Scientist: The starting design is a nanobody against encapsulin, with this sequence: QVQLVESGGGLVQAGGSLRLSCAASGFSISDYVMYWYRQAPGKEREWVAAIGKDGINTEYADSVKGRFTISRDNAKNTVYLQMNSLKPEDTAVYYCYVFIGRDYWGQGTQVTVSA

The target sequence is: MALTDMNMGMEPTKKSNEDHPITLETIRNDFKEDFLDEIEDSNKYCDMAMAAEEMGHTKLASGLYEMAHDEYTHAHFIHDNLVDWGCEIPEKEMLKWHELKERIHRKFR

Co-folded model of the target and the binder:
Amino acid sequence: MALTDMNMGMEPTKKSNEDHPITLETIRNDFKEDFLDEIEDSNKYCDMAMAAEEMGHTKLASGLYEMAHDEYTHAHFIHDNLVDWGCEIPEKEMLKWHELKERIHRKFR
Amino acid sequence: QVQLVESGGGLVQAGGSLRLSCAASGFSISDYVMYWYRQAPGKEREWVAAIGKDGINTEYADSVKGRFTISRDNAKNTVYLQMNSLKPEDTAVYYCYVFIGRDYWGQGTQVTVSA
Repeated sequence: MALTDMNMGMEPTKKSNEDHPITLETIRNDFKEDFLDEIEDSNKYCDMAMAAEEMGHTKLASGLYEMAHDEYTHAHFIHDNLVDWGCEIPEKEMLKWHELKERIHRKFR
Repeated sequence: QVQLVESGGGLVQAGGSLRLSCAASGFSISDYVMYWYRQAPGKEREWVAAIGKDGINTEYADSVKGRFTISRDNAKNTVYLQMNSLKPEDTAVYYCYVFIGRDYWGQGTQVTVSA
């Protein structure tokens, strides 16, 4: 797992279809881009779960809420690493992040 | 069992200072980013500050930049919030927070800043 790899002197690993090596720097850049995507996915699954619940599809709604929570945990993992690396996070993304956190807290405590 | 216990809150005059402490148990804070949040009466909780695992990288909400300092002592398993130049607007319950696969909140400590 590249994020947990403690061997910082290792050469970049070639894992891309486009022959772009994966390095710690590329992971950090990907995390900066992925942060908002994970937040949006979590919100999307929350919206889908609410709709399924209104339609009486209780098991589907339950699964979608769990998917929303999973995406939230991905976003939090990314956020913690961005903080630990000292990366700047745009203010508008921070607002969306805190809004999602309160949304999830209300649903999952 | 993960537990966060805040202390150091109280009543202070505007312009004064307080230092909050968050004693953690059931896990090592050295493995995690640690946070302070606050909640004023009738408002949603708001983020105040974050500190990386080794104490080097910190972040602050704009409303507290230059006045508050987050720090950590990993050997004591404790996080601190030094609050200077306090304003009545800083009146809130202050919460320590960590994410370990899920959200963990302390019970909070009341800070009241009188004019």

How do they fit together?

Colleague: The structures and binding effects here all come from computation, not measurement, and numbering is sequential along each chain. The nanobody lies against a mostly helical surface. In CDR1, its Tyr35 packs on target His76 and His79 and hydrogen-bonds to His79 and Asp80. In CDR2, Lys53 forms a salt bridge with target Asp84. In CDR3, Phe99 covers target Tyr72, Thr73 and His76, while Tyr97 hydrogen-bonds to target His76 and Lys101. Framework Tyr37 and Trp47 rest on target His98.

Scientist: What happens with Tyr35→Leu and Gly52→Tyr in the binder?

Colleague: That mutant is far inferior to the start by the score, and has no reliable pose. Leucine cannot make Tyr35's hydrogen bonds, and a bulky ring in CDR2 might crowd target Val83 and Asp84, which Gly52 only brushes. Either swap could be responsible.

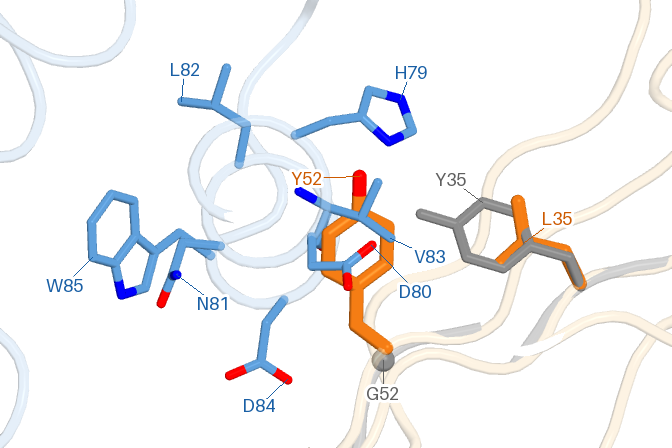
Tyr35→Leu and Gly52→Tyr laid onto the earlier pose near target His79, Asp80, Val83 and Asp84, with old side chains gray, new ones orange and target residues blue. Dashes in these pictures mark polar contacts in a single prediction; some don't hold up in repeat predictions, and the text doesn't count them.

Scientist: And Ala50→Ile in CDR2 with Gly101→Lys in CDR3?

Colleague: By the score, this one is superior and becomes the current lead. Ala50 hardly reaches target Val83, whereas isoleucine packs on both Val83 and His79. The binder's new Lys101 only grazes target His69 and Thr73, and framework Arg45 loses its salt bridge to target Glu102. Added hydrophobic packing is a plausible cause, though the swaps aren't separated.

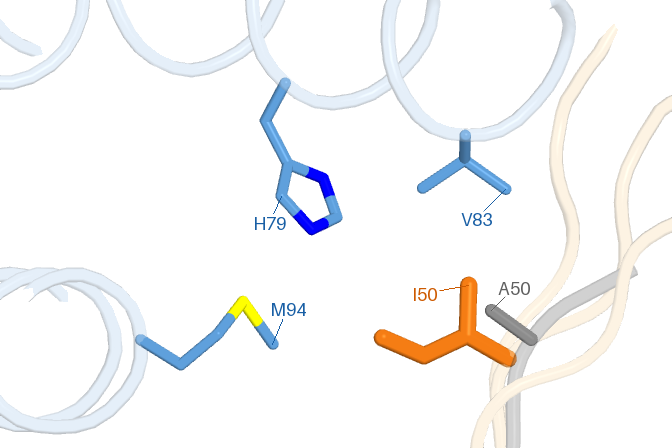
Ala50→Ile beside target His79, Val83 and Met94.

Scientist: How does Tyr35→His fare on that design?

Colleague: It scores as far inferior. The shorter ring merely skims target His76, His79 and Asp80, without tyrosine's hydrogen bonds. In this setting, tyrosine's reach seems to matter.

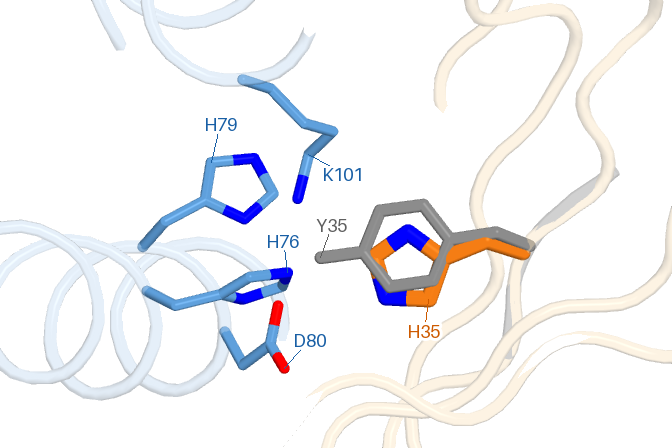
Tyr35→His beside target His76, His79 and Asp80.

Scientist: What about Tyr35→Leu with Asp103→Tyr in CDR3?

Colleague: The score ranks it far inferior, and no dependable pose emerges. The swaps remove Tyr35's polar tip and the carboxylate with which Asp103 hydrogen-bonds to target Tyr72 and His105. Their effects can't be told apart.

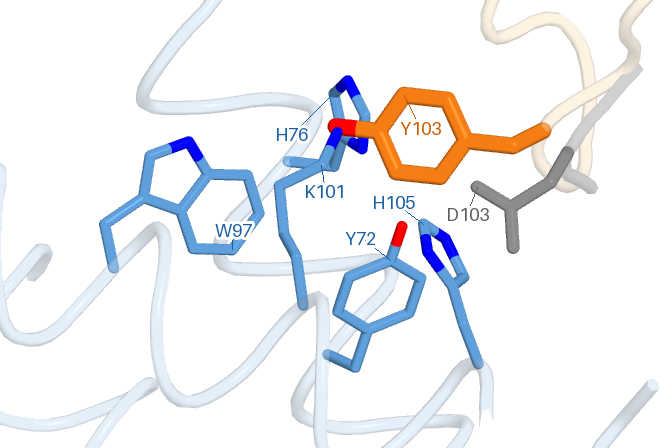
Asp103→Tyr laid onto the earlier pose near target Tyr72, Lys101 and His105.

Scientist: Suppose the binder takes Phe99→His.

Colleague: The result is far inferior by the score. Phenylalanine packs on target Thr73 and His76 in the current lead, but histidine keeps only His76. Although Arg45 regains its salt bridge, the smaller, more polar ring probably covers this patch too poorly.

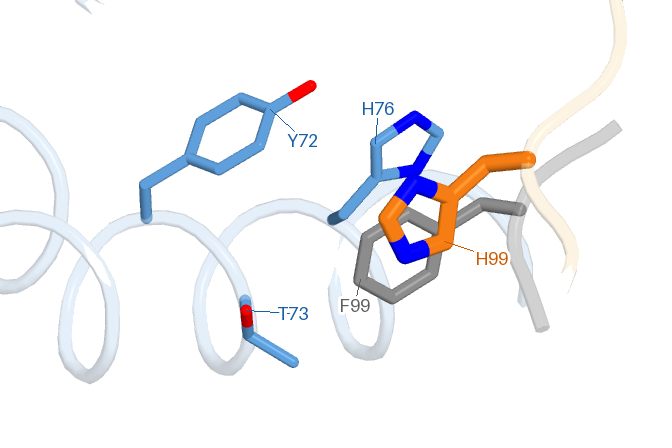
Phe99→His beside target Tyr72, Thr73 and His76.

Scientist: How about Ile50→Leu together with Phe99→Ala?

Colleague: That pair is far inferior by the score, with its placement uncertain. Alanine removes the ring lying on target Thr73 and His76, while leucine reshapes the side chain facing His79 and Val83. I suspect the missing ring, but neither swap is isolated.

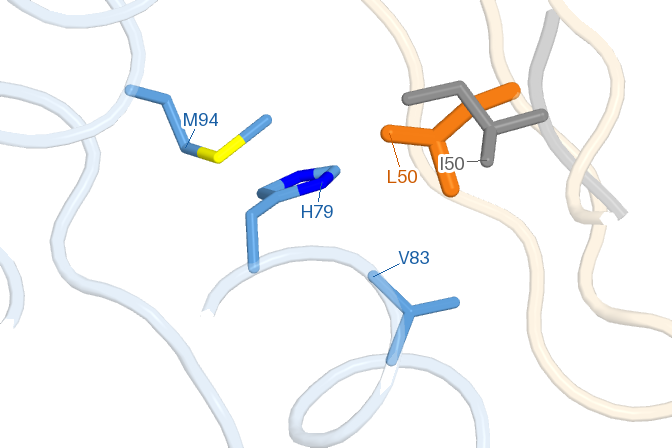
Ile50→Leu beside target His79, Val83 and Met94.

Scientist: What do Ile50→Tyr and Tyr97→Thr do?

Colleague: They leave the score about level, so the current lead stays. Tyr50 keeps the packing on target His79 and Val83 and adds Met94. Binder Thr97 gives up tyrosine's hydrogen bonds to target Tyr72, His76 and Lys101, remaining only loosely against Lys101. A gain may offset a loss, or both may be small.

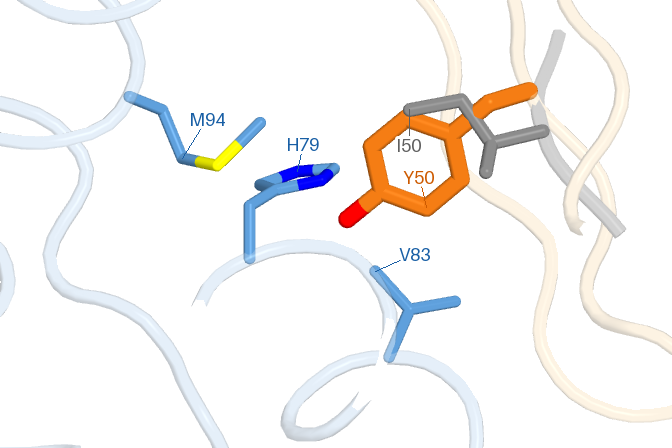
Ile50→Tyr beside target His79, Val83 and Met94.

Scientist: And Phe99→Leu by itself?

Colleague: It is far inferior by the score, and the prediction cannot settle on a pose. Leucine is hydrophobic but lacks a flat aromatic face, which suggests that hydrophobicity alone is insufficient against target Thr73 and His76.

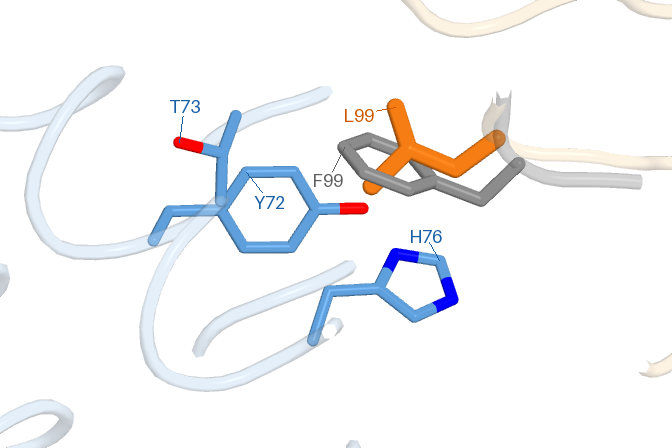
Phe99→Leu beside target Tyr72, Thr73 and His76.

Scientist: What comes of Lys53→Arg and Glu59→Ile, both in CDR2?

Colleague: This mutant is superior by the score and takes over as the current lead. Arginine preserves lysine's salt bridge, packing and backbone hydrogen bond with target Asp84. Glu59 only brushes target Met94, while isoleucine lightly touches Val83, Ile89 and Met94, nonpolar neighbors that may prefer an uncharged partner. Binder Arg45 also recovers its bridge to target Glu102 and hydrogen-bonds to His105. Neither swap can take sole credit.

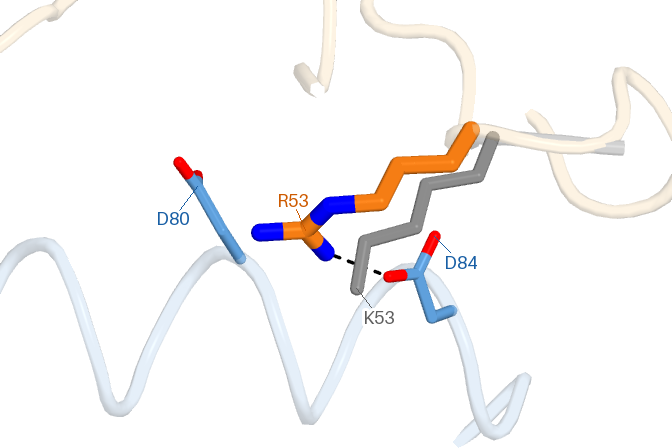
Lys53→Arg beside target Asp80 and Asp84.

Scientist: How does Tyr35→His behave in this background?

Colleague: Here it is roughly equal to the current lead by the score. Histidine again loses the hydrogen bonds to target His79 and Asp80, making only glancing contact with target His79 and Lys101. The contacts don't explain why that is tolerated now, but the cost evidently depends on the rest of the binder.

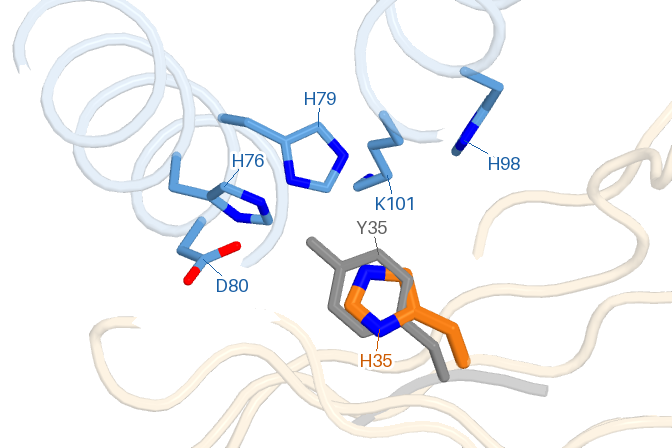
Tyr35→His beside target His76, His79, Asp80 and Lys101.

Scientist: And if Ile59→Leu accompanies Phe99→Leu?

Colleague: By the score, the combination is far inferior. Leu59 keeps isoleucine's light contacts, but Leu99 packs only on target His76, where phenylalanine also covers Tyr72 and Thr73. Given the earlier result for Phe99→Leu alone, that swap is the likelier cause.

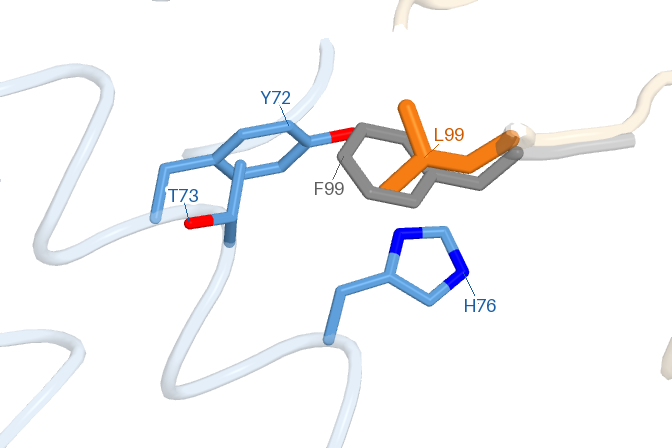
Phe99→Leu beside target Tyr72, Thr73 and His76.

Scientist: What does Phe99→His do to the current lead?

Colleague: It makes it far inferior by the score. Packing on target Tyr72 and Thr73 disappears, leaving His76. In both backgrounds, this patch appears to need a ring that is broad and nonpolar.

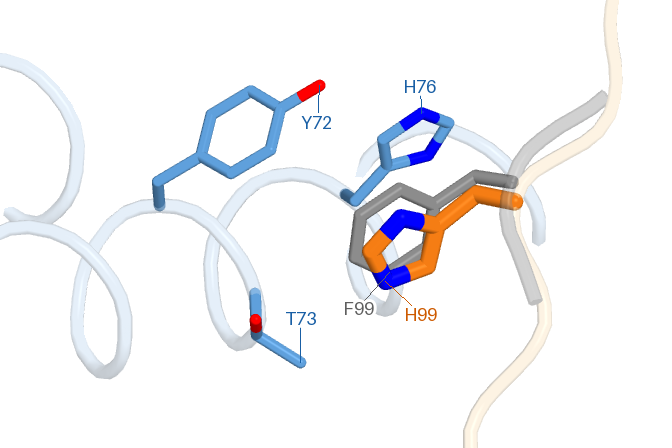
Phe99→His beside target Tyr72, Thr73 and His76.

Scientist: How does the binder respond to Ile50→Ser?

Colleague: The score places that mutant as far inferior. Serine still meets target Val83 but no longer packs on His79, and binder Tyr97 loses its hydrogen bond to target Tyr72. A small polar side chain probably leaves underfilled a space that isoleucine and tyrosine both span.

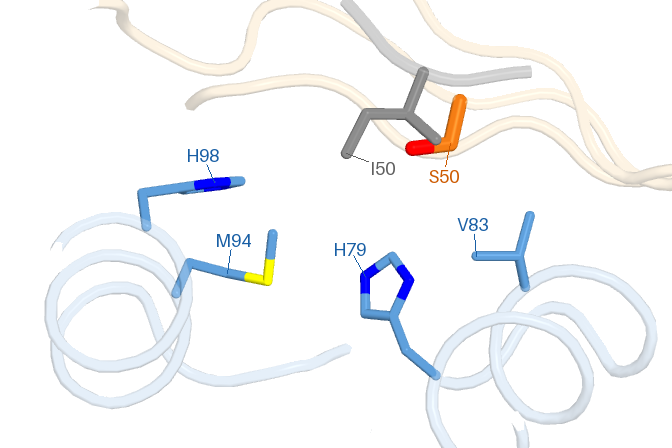
Ile50→Ser beside target His79, Val83 and Met94.

Scientist: What about Val33→Ala with Tyr35→Met in CDR1?

Colleague: Together they are far inferior by the score, with no trustworthy pose. Alanine trims the side chain that packs on target Asp80, and methionine has neither Tyr35's ring nor its hydroxyl. Both could loosen the fit against this helix.

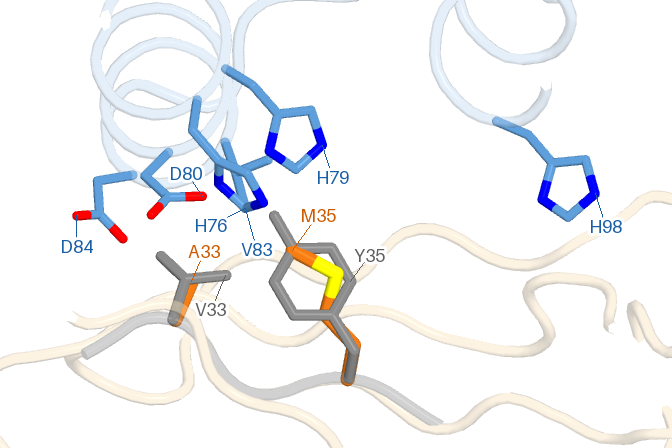
Val33→Ala and Tyr35→Met beside target His76, His79, Asp80 and Val83.

Scientist: And Ile59→Leu alone?

Colleague: The score is essentially unchanged, and the current lead is kept. Both side chains lightly touch target Val83, Ile89 and Met94, so branching seems unimportant there. That further implicates Phe99→Leu in the earlier pair.

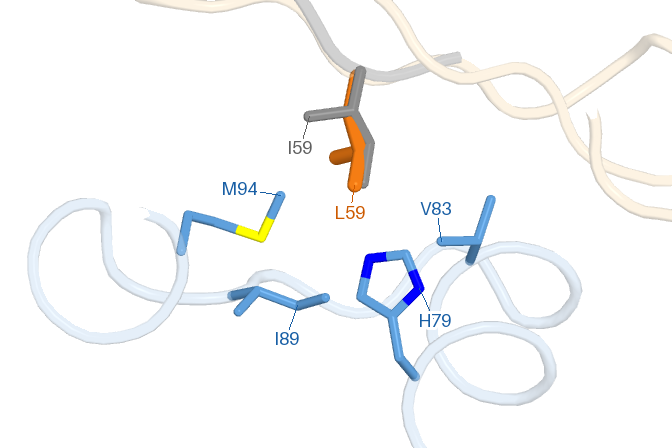
Ile59→Leu beside target Val83, Ile89 and Met94.

Scientist: How do Tyr97→Thr and Asp103→Asn work together in CDR3?

Colleague: They are inferior by the score. Binder Thr97 again drops tyrosine's hydrogen bonds and just brushes target Lys101. Asn103 keeps aspartate's contacts with target Tyr72 and adds packing and a hydrogen bond to that lysine, but it has no negative charge to offer. Either loss might outweigh the new contacts.

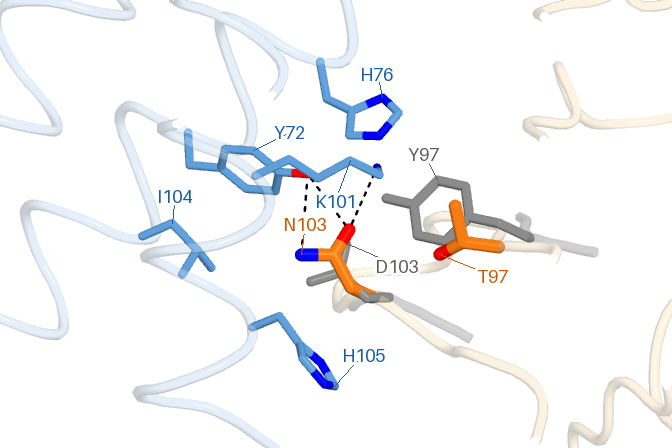
Tyr97→Thr and Asp103→Asn beside target Tyr72, His76 and Lys101.

Scientist: What is the effect of Arg53→Tyr?

Colleague: By the score, it is inferior to the current lead. The backbone hydrogen bond and packing with target Asp84 survive, but the salt bridge goes, and binder Asp54 now sits near that like charge. Binder Arg45 also loses its bridge, and Ile50 its packing on target His79. Positive charge at position 53 likely suits this acidic spot.

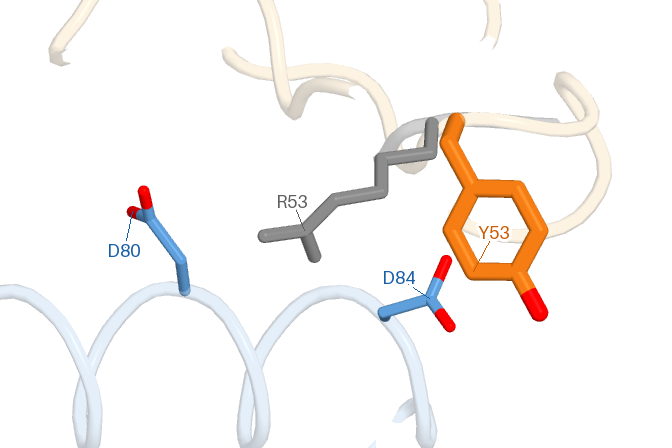
Arg53→Tyr beside target Asp80 and Asp84.

Scientist: And Tyr35→Thr with Phe99→Leu?

Colleague: That mutant comes out far inferior by the score, and its pose is unresolved. Both aromatic rings that lie on target His76 are gone. Phe99→Leu is costly even alone, so this says little about threonine itself.

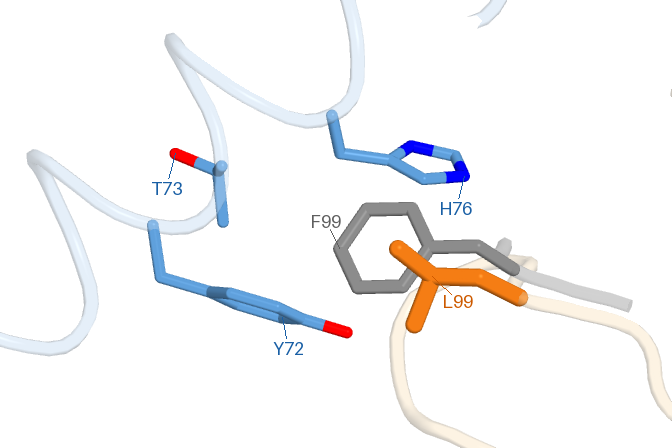
Phe99→Leu beside target Tyr72, Thr73 and His76.

Scientist: What happens with Tyr97→Asn in the binder?

Colleague: It is superior by the score and becomes the current lead. Asparagine gives up the hydrogen bonds to target Tyr72 and His76 but keeps the one to target Lys101, which threonine does not. Binder Asp103 now packs on that lysine and forms a salt bridge with it, and Tyr35 gains packing on target His98. Removing the bulky ring may let these neighbors fit more closely.

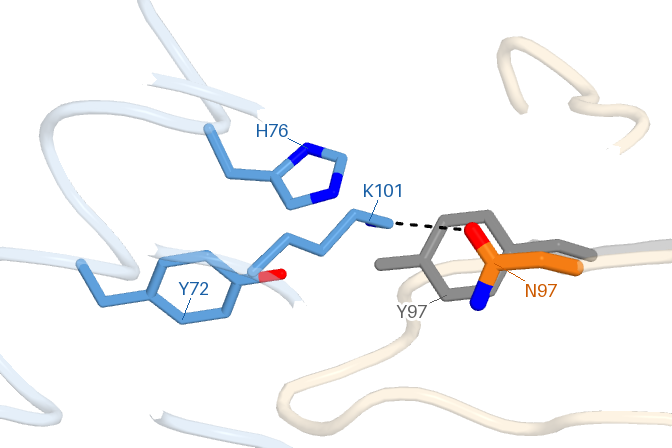
Tyr97→Asn beside target Tyr72, His76 and Lys101.

Scientist: Which design is best overall?

Colleague: That one, carrying Ala50→Ile, Lys53→Arg, Glu59→Ile, Tyr97→Asn and Gly101→Lys. It is far superior to the start by the score, and its interface is predicted with confidence.

Its sequence is: QVQLVESGGGLVQAGGSLRLSCAASGFSISDYVMYWYRQAPGKEREWVAIIGRDGINTIYADSVKGRFTISRDNAKNTVYLQMNSLKPEDTAVYYCNVFIKRDYWGQGTQVTVSA

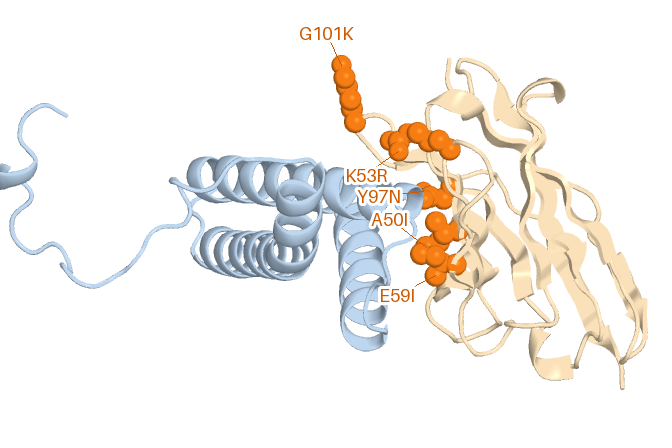
The whole final complex, with the target pale blue, the binder pale orange and side chains that differ from the start as orange spheres.

Scientist: So what does this target want from a binder?

Colleague: The predictions favor phenylalanine at binder position 99, across target Tyr72, Thr73 and His76, and a sizable hydrophobic side chain at 50, against target His79 and Val83. Tyrosine is the safest choice at 35, where it hydrogen-bonds to target His79 and Asp80, although histidine is tolerated in one background. Isoleucine and leucine serve equally at 59.

Around that packing, they favor a positive charge at binder 53 for target Asp84, and a compact amide at binder 97 that hydrogen-bonds to target Lys101 while binder Asp103 pairs with its charge. They argue against histidine or leucine at 99, serine at 50 and trading the charge at 53 for tyrosine. Nonaromatic residues at 35 also look risky, though they appear only alongside other swaps.